# Nanobody variants against bacterial ribonuclease P protein

Target, the protein component of bacterial ribonuclease P: METIKSSQEISDLFSRGRRLNTPYLTFIVVPQKQHGLHGRVAFIAGKKLGNAVWRNTAKRRMRALCRELEGPWQSYDVIFLAKSGIMESSYSKVLTACDKTLKRAEIR

Starting nanobody, numbered sequentially along its chain: EVQLVESGGGLVQPGGSLRLSCAASGFTFSSLDMSWVRQAPGKGLEWIGEIKTDGRTPYNPSLKSLVTISRDNSKNTLYLQMNSLRAEDTATYYCTAIVYSGIGEGDFEHYWGQGTTVTVSS

Predicted starting complex, target first:
Amino acid sequence: METIKSSQEISDLFSRGRRLNTPYLTFIVVPQKQHGLHGRVAFIAGKKLGNAVWRNTAKRRMRALCRELEGPWQSYDVIFLAKSGIMESSYSKVLTACDKTLKRAEIR
Amino acid sequence: EVQLVESGGGLVQPGGSLRLSCAASGFTFSSLDMSWVRQAPGKGLEWIGEIKTDGRTPYNPSLKSLVTISRDNSKNTLYLQMNSLRAEDTATYYCTAIVYSGIGEGDFEHYWGQGTTVTVSS
């Protein structure tokens, strides 16, 4: 799984990316303009959402979603931004919402 | 430990100016882009702009003529200069940064300060 590893890059993508909202998380999507790239992902939890245990659990769930949805996606950088709802619903409900959202946006 | 502390808020008359400060610690200040965001009472968050490590300052187009973002790397301080203030600029103002968590590959934390409140009223 190719990940974005630079806080500087993340800050840029976060500010200019297209938001795709679900009740559980937001996808922030930026098309890659470089040929040959397979896409990258990153996982963000805000400090306001919960303690370290909560935030790490949310990121693990988002990482599992990413693998099952066959990310990263060619030609896209995608940030998974947790919302409080991600921990308040079943994994399968969250997965279904994410799949529908990404398909509607033609990301997957 | 990452800390962001905003200051400089207060009561100001319409047409006035105000400079907000954000003292940062717990990371290499010069190595990160930093942003300002505001929230008016009862409203959602509104992005104001950011300052890139290379010095570029992209702004929200609707606020571009009213704000200037700068930083002083020697003082680990981010600034927001606001001019020609209006009642609609009344809000709590936050500085933010997104920092690599160091725990998981591709894992980041979105840090916020406590906010500083600006009230524009005659």

All structures and binding outcomes here are computed predictions, not measurements.

1. The first mutation is D33→E in the binder's CDR1, where aspartate rests against S11 on a target helix. Carrying it, the binder is predicted to attach less firmly. The variant has no reliable modelled pose, but a longer side chain may fit poorly against the helix. The starting sequence remains the working design.

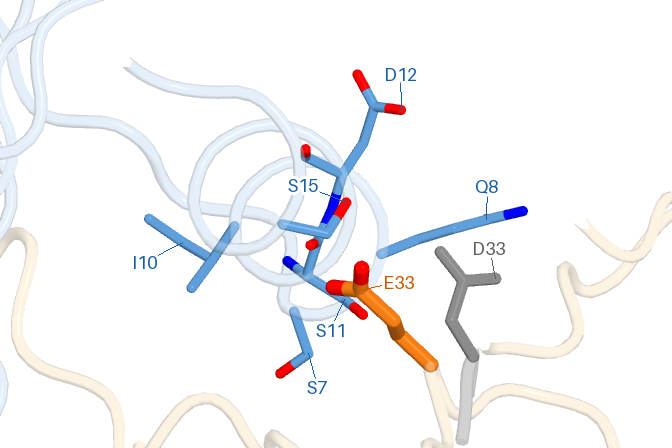
D33→E overlaid on the earlier pose, with the old side chain gray, the new one orange, and target residues including Q8, S11 and D12 blue. Each close-up shows one of several predicted models, with close polar atoms joined by dashes; some don't hold up in repeat predictions, and the text doesn't count them.

2. D33→M replaces the same aspartate beside target S11 with a flexible, nonpolar residue. In the prediction, this seems to hurt binding, and D33 stays. The new contacts are uncertain. Since glutamate keeps the charge and also loses ground, length may matter here.

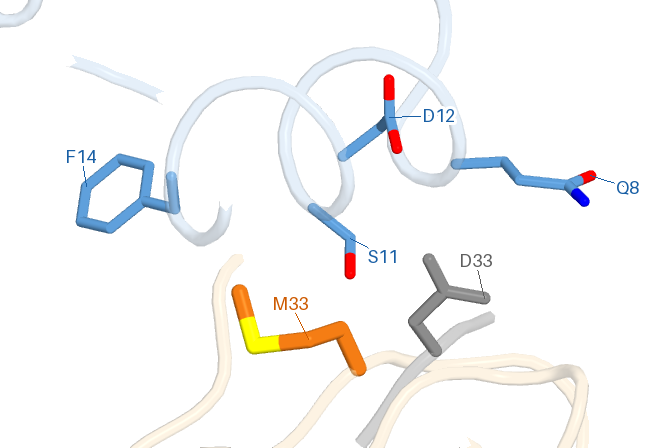
D33→M beside target Q8, S11, D12 and F14.

3. H110→E alters a CDR3 residue that lies against target F14 and forms backbone hydrogen bonds with target A45 and K47. The expected effect is weaker binding, so H110 is retained. No dependable structure emerges, though a carboxylate is plausibly a poorer neighbour for phenylalanine than the histidine ring is.

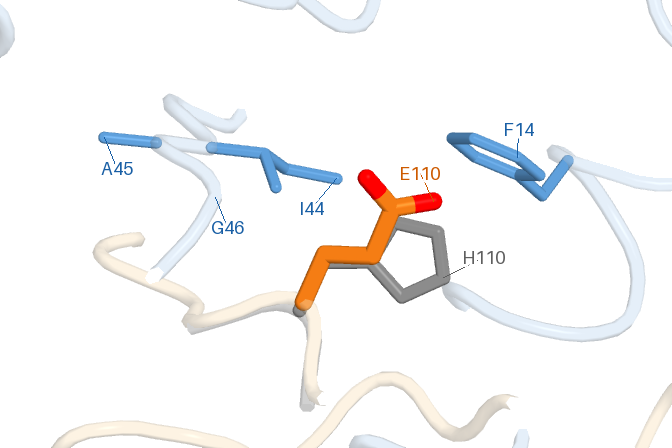
H110→E with target F14, I44, A45 and G46.

4. G106→Y adds an aromatic side chain where the CDR3 backbone hydrogen-bonds to the backbone of F43, in a target strand. The prediction: a worse binder, and G106 stays. The variant cannot be placed with confidence. Glycine may allow a close approach or a backbone conformation that tyrosine disfavours.

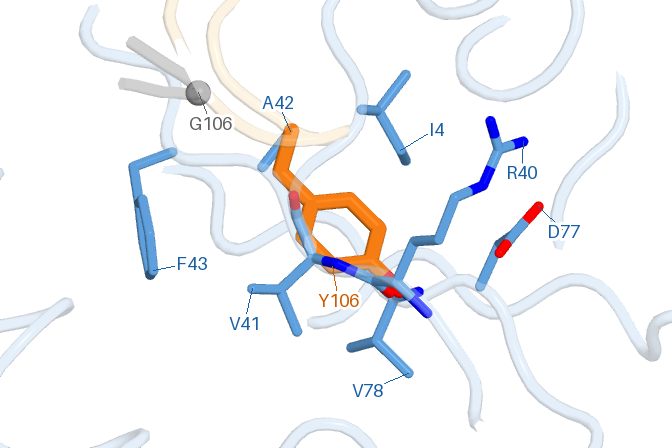
G106→Y overlaid on the earlier pose, near target I4, V41, A42 and F43.

5. I103→Q makes a CDR3 residue polar at a position with no consistent target contact. Compared with the working design, it is predicted to roughly preserve affinity, and it is not adopted. Glutamine also finds no lasting partner, which probably explains the tolerance. Binder F108 gains contact with target I44, without evident benefit.

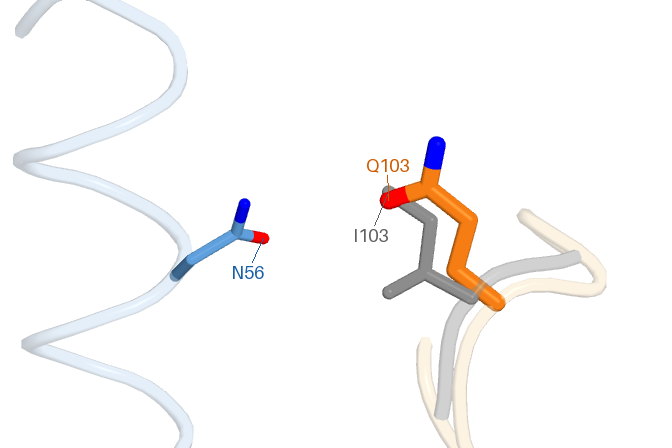
I103→Q with target N56.

6. E105→W changes a CDR3 glutamate that lies against target K5 and hydrogen-bonds through its backbone to target R63. Predicted affinity goes down, and E105 is kept. The pose is unresolved, but losing a negative charge near two basic residues could be costly, as could the bulk of the indole.

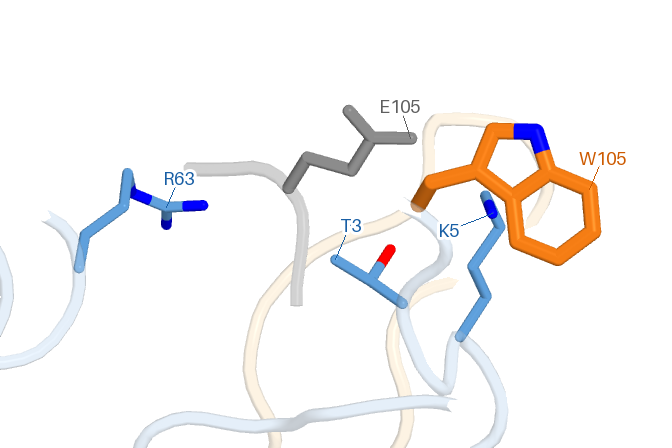
E105→W overlaid on the earlier pose, with target T3, K5 and R63.

7. E109→D shortens a CDR3 side chain that touches target R55 and forms salt bridges with both R55 and K59. With this mutation, the binder is expected to attach more firmly, and the variant becomes the working design. Aspartate keeps the same partners, while binder F108 loses contact with target I4. These contacts do not explain the gain; perhaps the shorter acid gives up less freedom in forming its bridges.

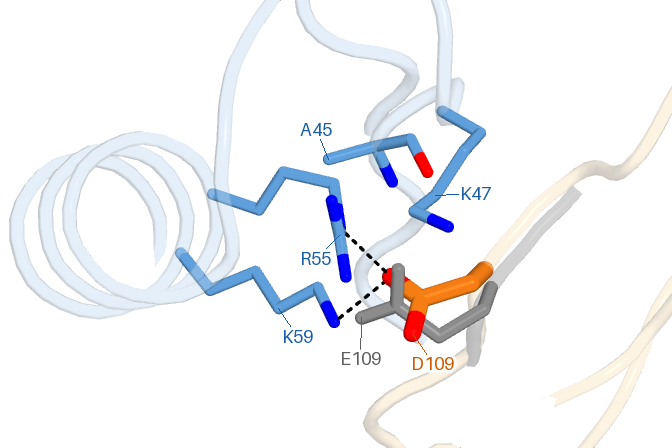
E109→D with target A45, K47, R55 and K59.

8. D33→Y puts a phenol ring in place of the aspartate that meets target S11. This appears to hurt predicted binding badly, and it is set aside. No trustworthy pose is available. Acidic, nonpolar and aromatic replacements are all larger than aspartate and all fare worse, which suggests limited room beside the helix.

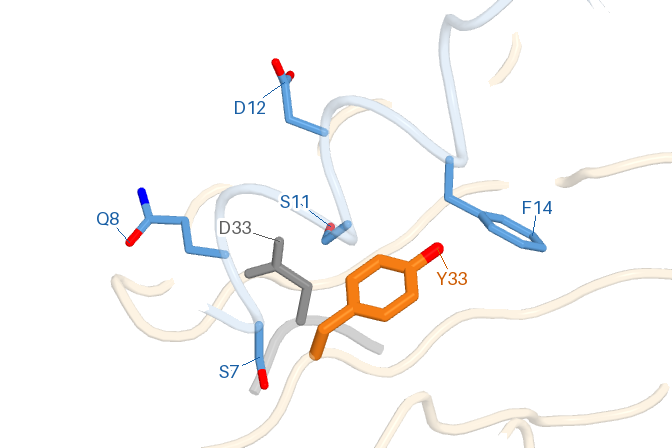
D33→Y near target S7, Q8, S11, D12 and F14.

9. F108→M changes a CDR3 residue nestled among target K5, S6, S7, I10 and A42, with its backbone hydrogen-bonded to target F43, A45 and K59. The computed effect is much weaker binding, so F108 stays. Methionine's placement is uncertain. A flexible chain probably cannot fill this site as a flat, rigid ring does.

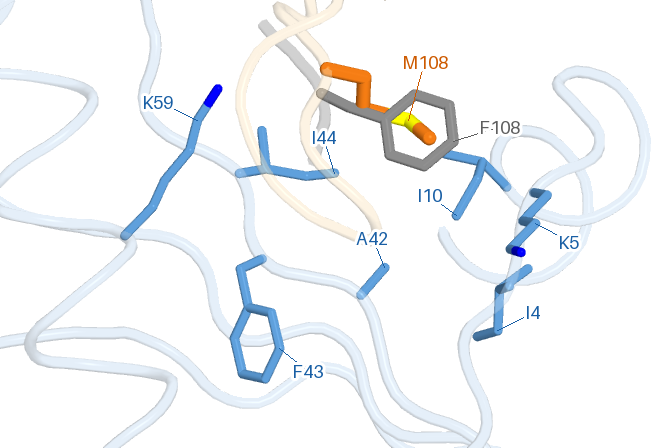
F108→M among target I4, K5, I10, A42 and F43.

10. L32→Y enlarges a CDR1 residue that only grazes target S7. The modelled result: a better binder, carried forward together with D109. Tyrosine now sits against S7, and its longer reach likely supplies contact that leucine cannot. The gain comes even though binder K52 loses its salt bridge to target D12 and binder F108 loses contact with target S6.

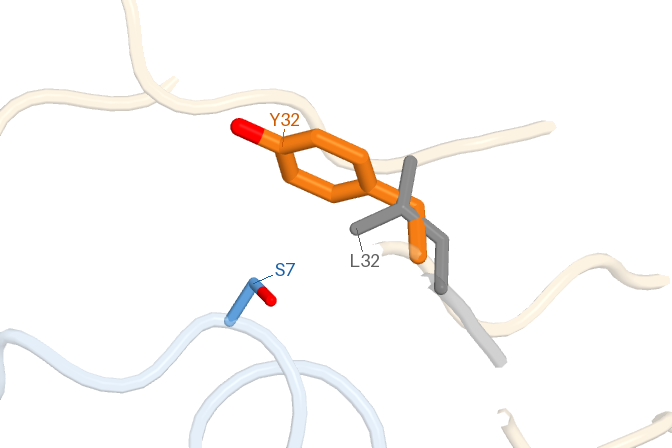
L32→Y beside target S7.

11. F108→M is now made with Y32 present, where the phenylalanine touches target S7 and I10 and retains its backbone hydrogen bonds. Against the working design, it is predicted to reduce affinity sharply, and F108 is kept. Again no reliable pose results. The added CDR1 contact apparently does not relieve the need for the ring.

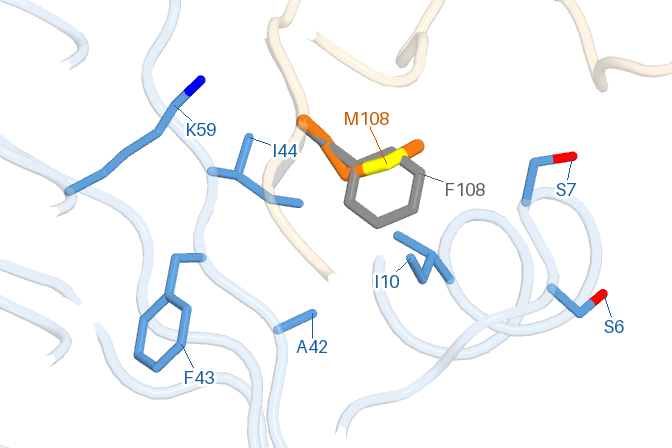
F108→M with target S6, S7, I10, A42 and F43.

12. G106→F replaces the glycine whose backbone pairs with target F43. Predicted affinity falls steeply, and glycine remains. Although the geometry is unsettled, the agreement with step 4 suggests that this stretch of CDR3 cannot accommodate an aromatic side chain, with or without a hydroxyl.

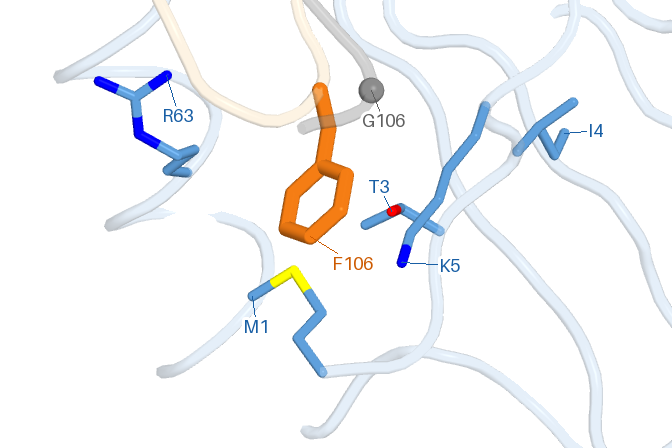
G106→F with target M1, T3, I4, K5 and R63.

13. K52→N shortens and neutralises a CDR2 lysine that now only brushes target Q8, S11 and D12. Carrying asparagine, the binder is predicted to hold less firmly, so K52 stays. The new residue makes no persistent contact. Lysine may still attract the acidic D12 even without a stable salt bridge.

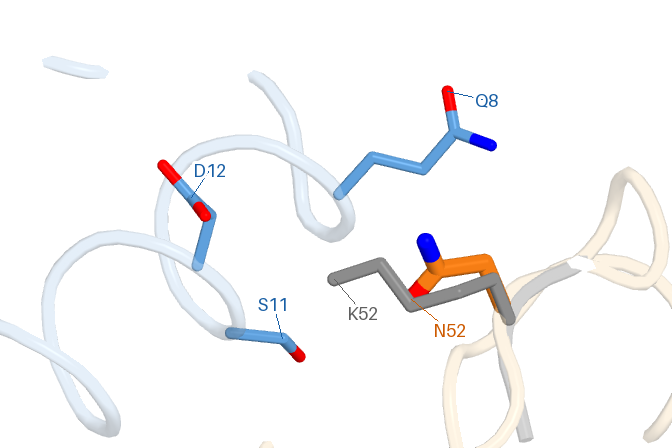
K52→N with target Q8, S11 and D12.

14. F108→L substitutes a branched aliphatic side chain for the ring against target S7 and I10. The change seems to damage modelled binding severely and is dropped. Leucine lies instead against target F14 and I44, and its backbone pairs with target A45 and K47 in place of F43 and A45. Binder E105 also loses contact with target K5. The loop appears to slip along the target strand, suggesting that phenylalanine holds it in register.

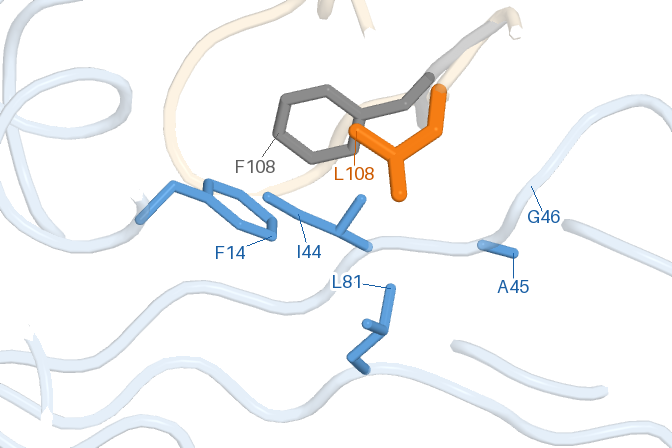
F108→L, with the earlier binder overlaid on the new pose, near target F14, I44, A45 and G46.

15. K52→L makes a hydrophobic residue of the lysine at the fringe of target Q8, S11 and D12. Binding is expected to become much weaker, and lysine is retained. Leucine has no steady partner, although binder E50 gains a hydrogen bond to target S11. Both replacements at position 52 remove a positive charge, and leucine may pay a further penalty in these polar surroundings.

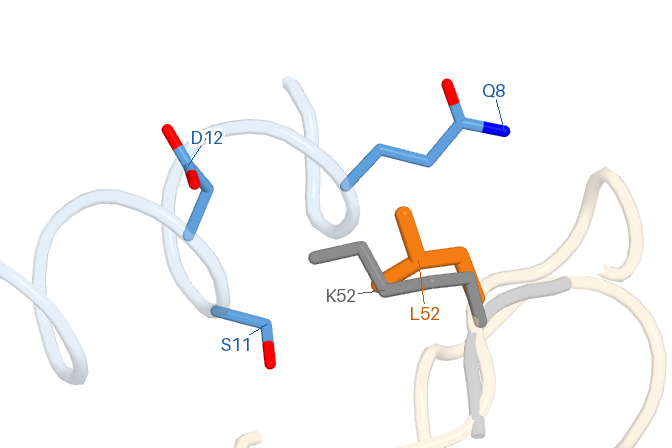
K52→L with target Q8, S11 and D12.

16. D109→Q exchanges the acid bridging target R55 and K59 for a neutral amide. The prediction: a far worse binder, leaving D109 in place. No new contacts can be assigned reliably. Glutamine is about the size of the original glutamate, which forms both bridges, so lost charge is the likeliest main cause.

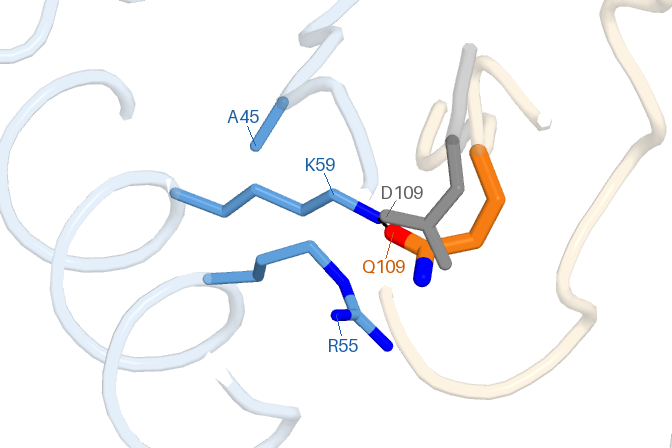
D109→Q with target A45, R55 and K59.

17. Y111→E places an acid where a CDR3 tyrosine leans against target K47. Relative to the working design, it is predicted to enhance affinity, and it is adopted. Glutamate forms a salt bridge with K47, probably a better match for lysine than the ring offers. Other new hydrogen bonds may contribute: the backbone of binder V2 reaches K47, and binder D33 and E50 both engage target S11.

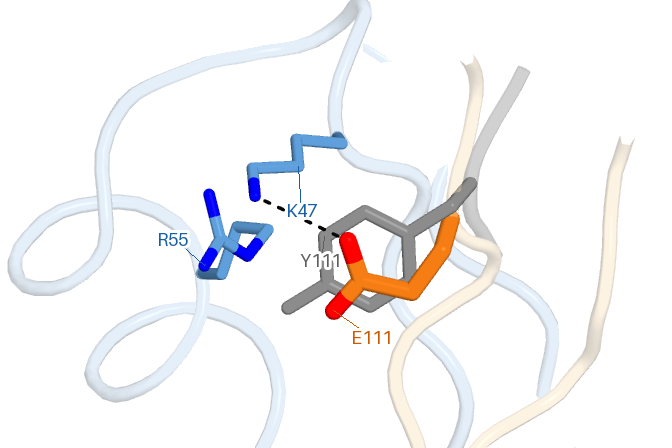
Y111→E with target K47 and R55.

The best design of the series carries L32→Y + E109→D + Y111→E. It is predicted to bind far better than the starting nanobody, and its interface is modelled with confidence.

Final nanobody: EVQLVESGGGLVQPGGSLRLSCAASGFTFSSYDMSWVRQAPGKGLEWIGEIKTDGRTPYNPSLKSLVTISRDNSKNTLYLQMNSLRAEDTATYYCTAIVYSGIGEGDFDHEWGQGTTVTVSS

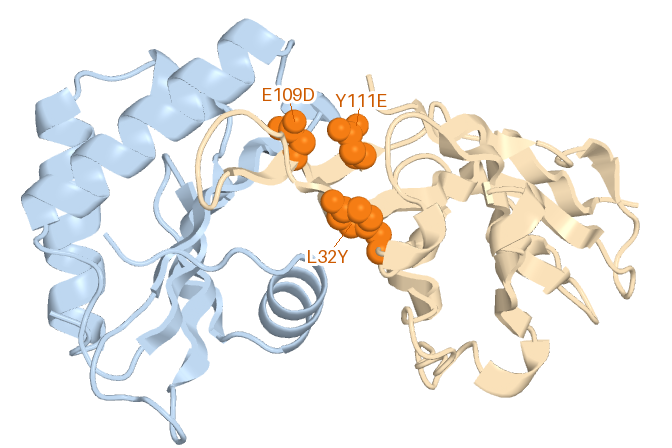
The final complex, with the target pale blue, the binder pale orange, and the mutated side chains Y32, D109 and E111 as orange spheres.

The predictions favour a binder whose CDR3 runs along target F43 to K47, paired through the backbones of binder G106, F108 and H110. Glycine is preferred at 106, phenylalanine at 108 against target S7, I10 and A42, and histidine at 110 beside target F14. Around this core, acidic binder residues meet basic target residues: E105 lies by K5, D109 bridges R55 and K59, and E111 pairs with K47. Binder D107 bridges target R63 and binder I98 covers target I10, F14 and I44, though neither is varied here.

Along the target helix bearing S7 to D12, the favoured binder residues are tyrosine at 32, a short aspartate at 33 and lysine at 52. Binder position 103 tolerates glutamine. The changes to avoid, on these predictions, are larger residues at 33, aromatics at 105 or 106, aliphatic substitutes at 108, glutamate at 110, and loss of charge at 52 or 109.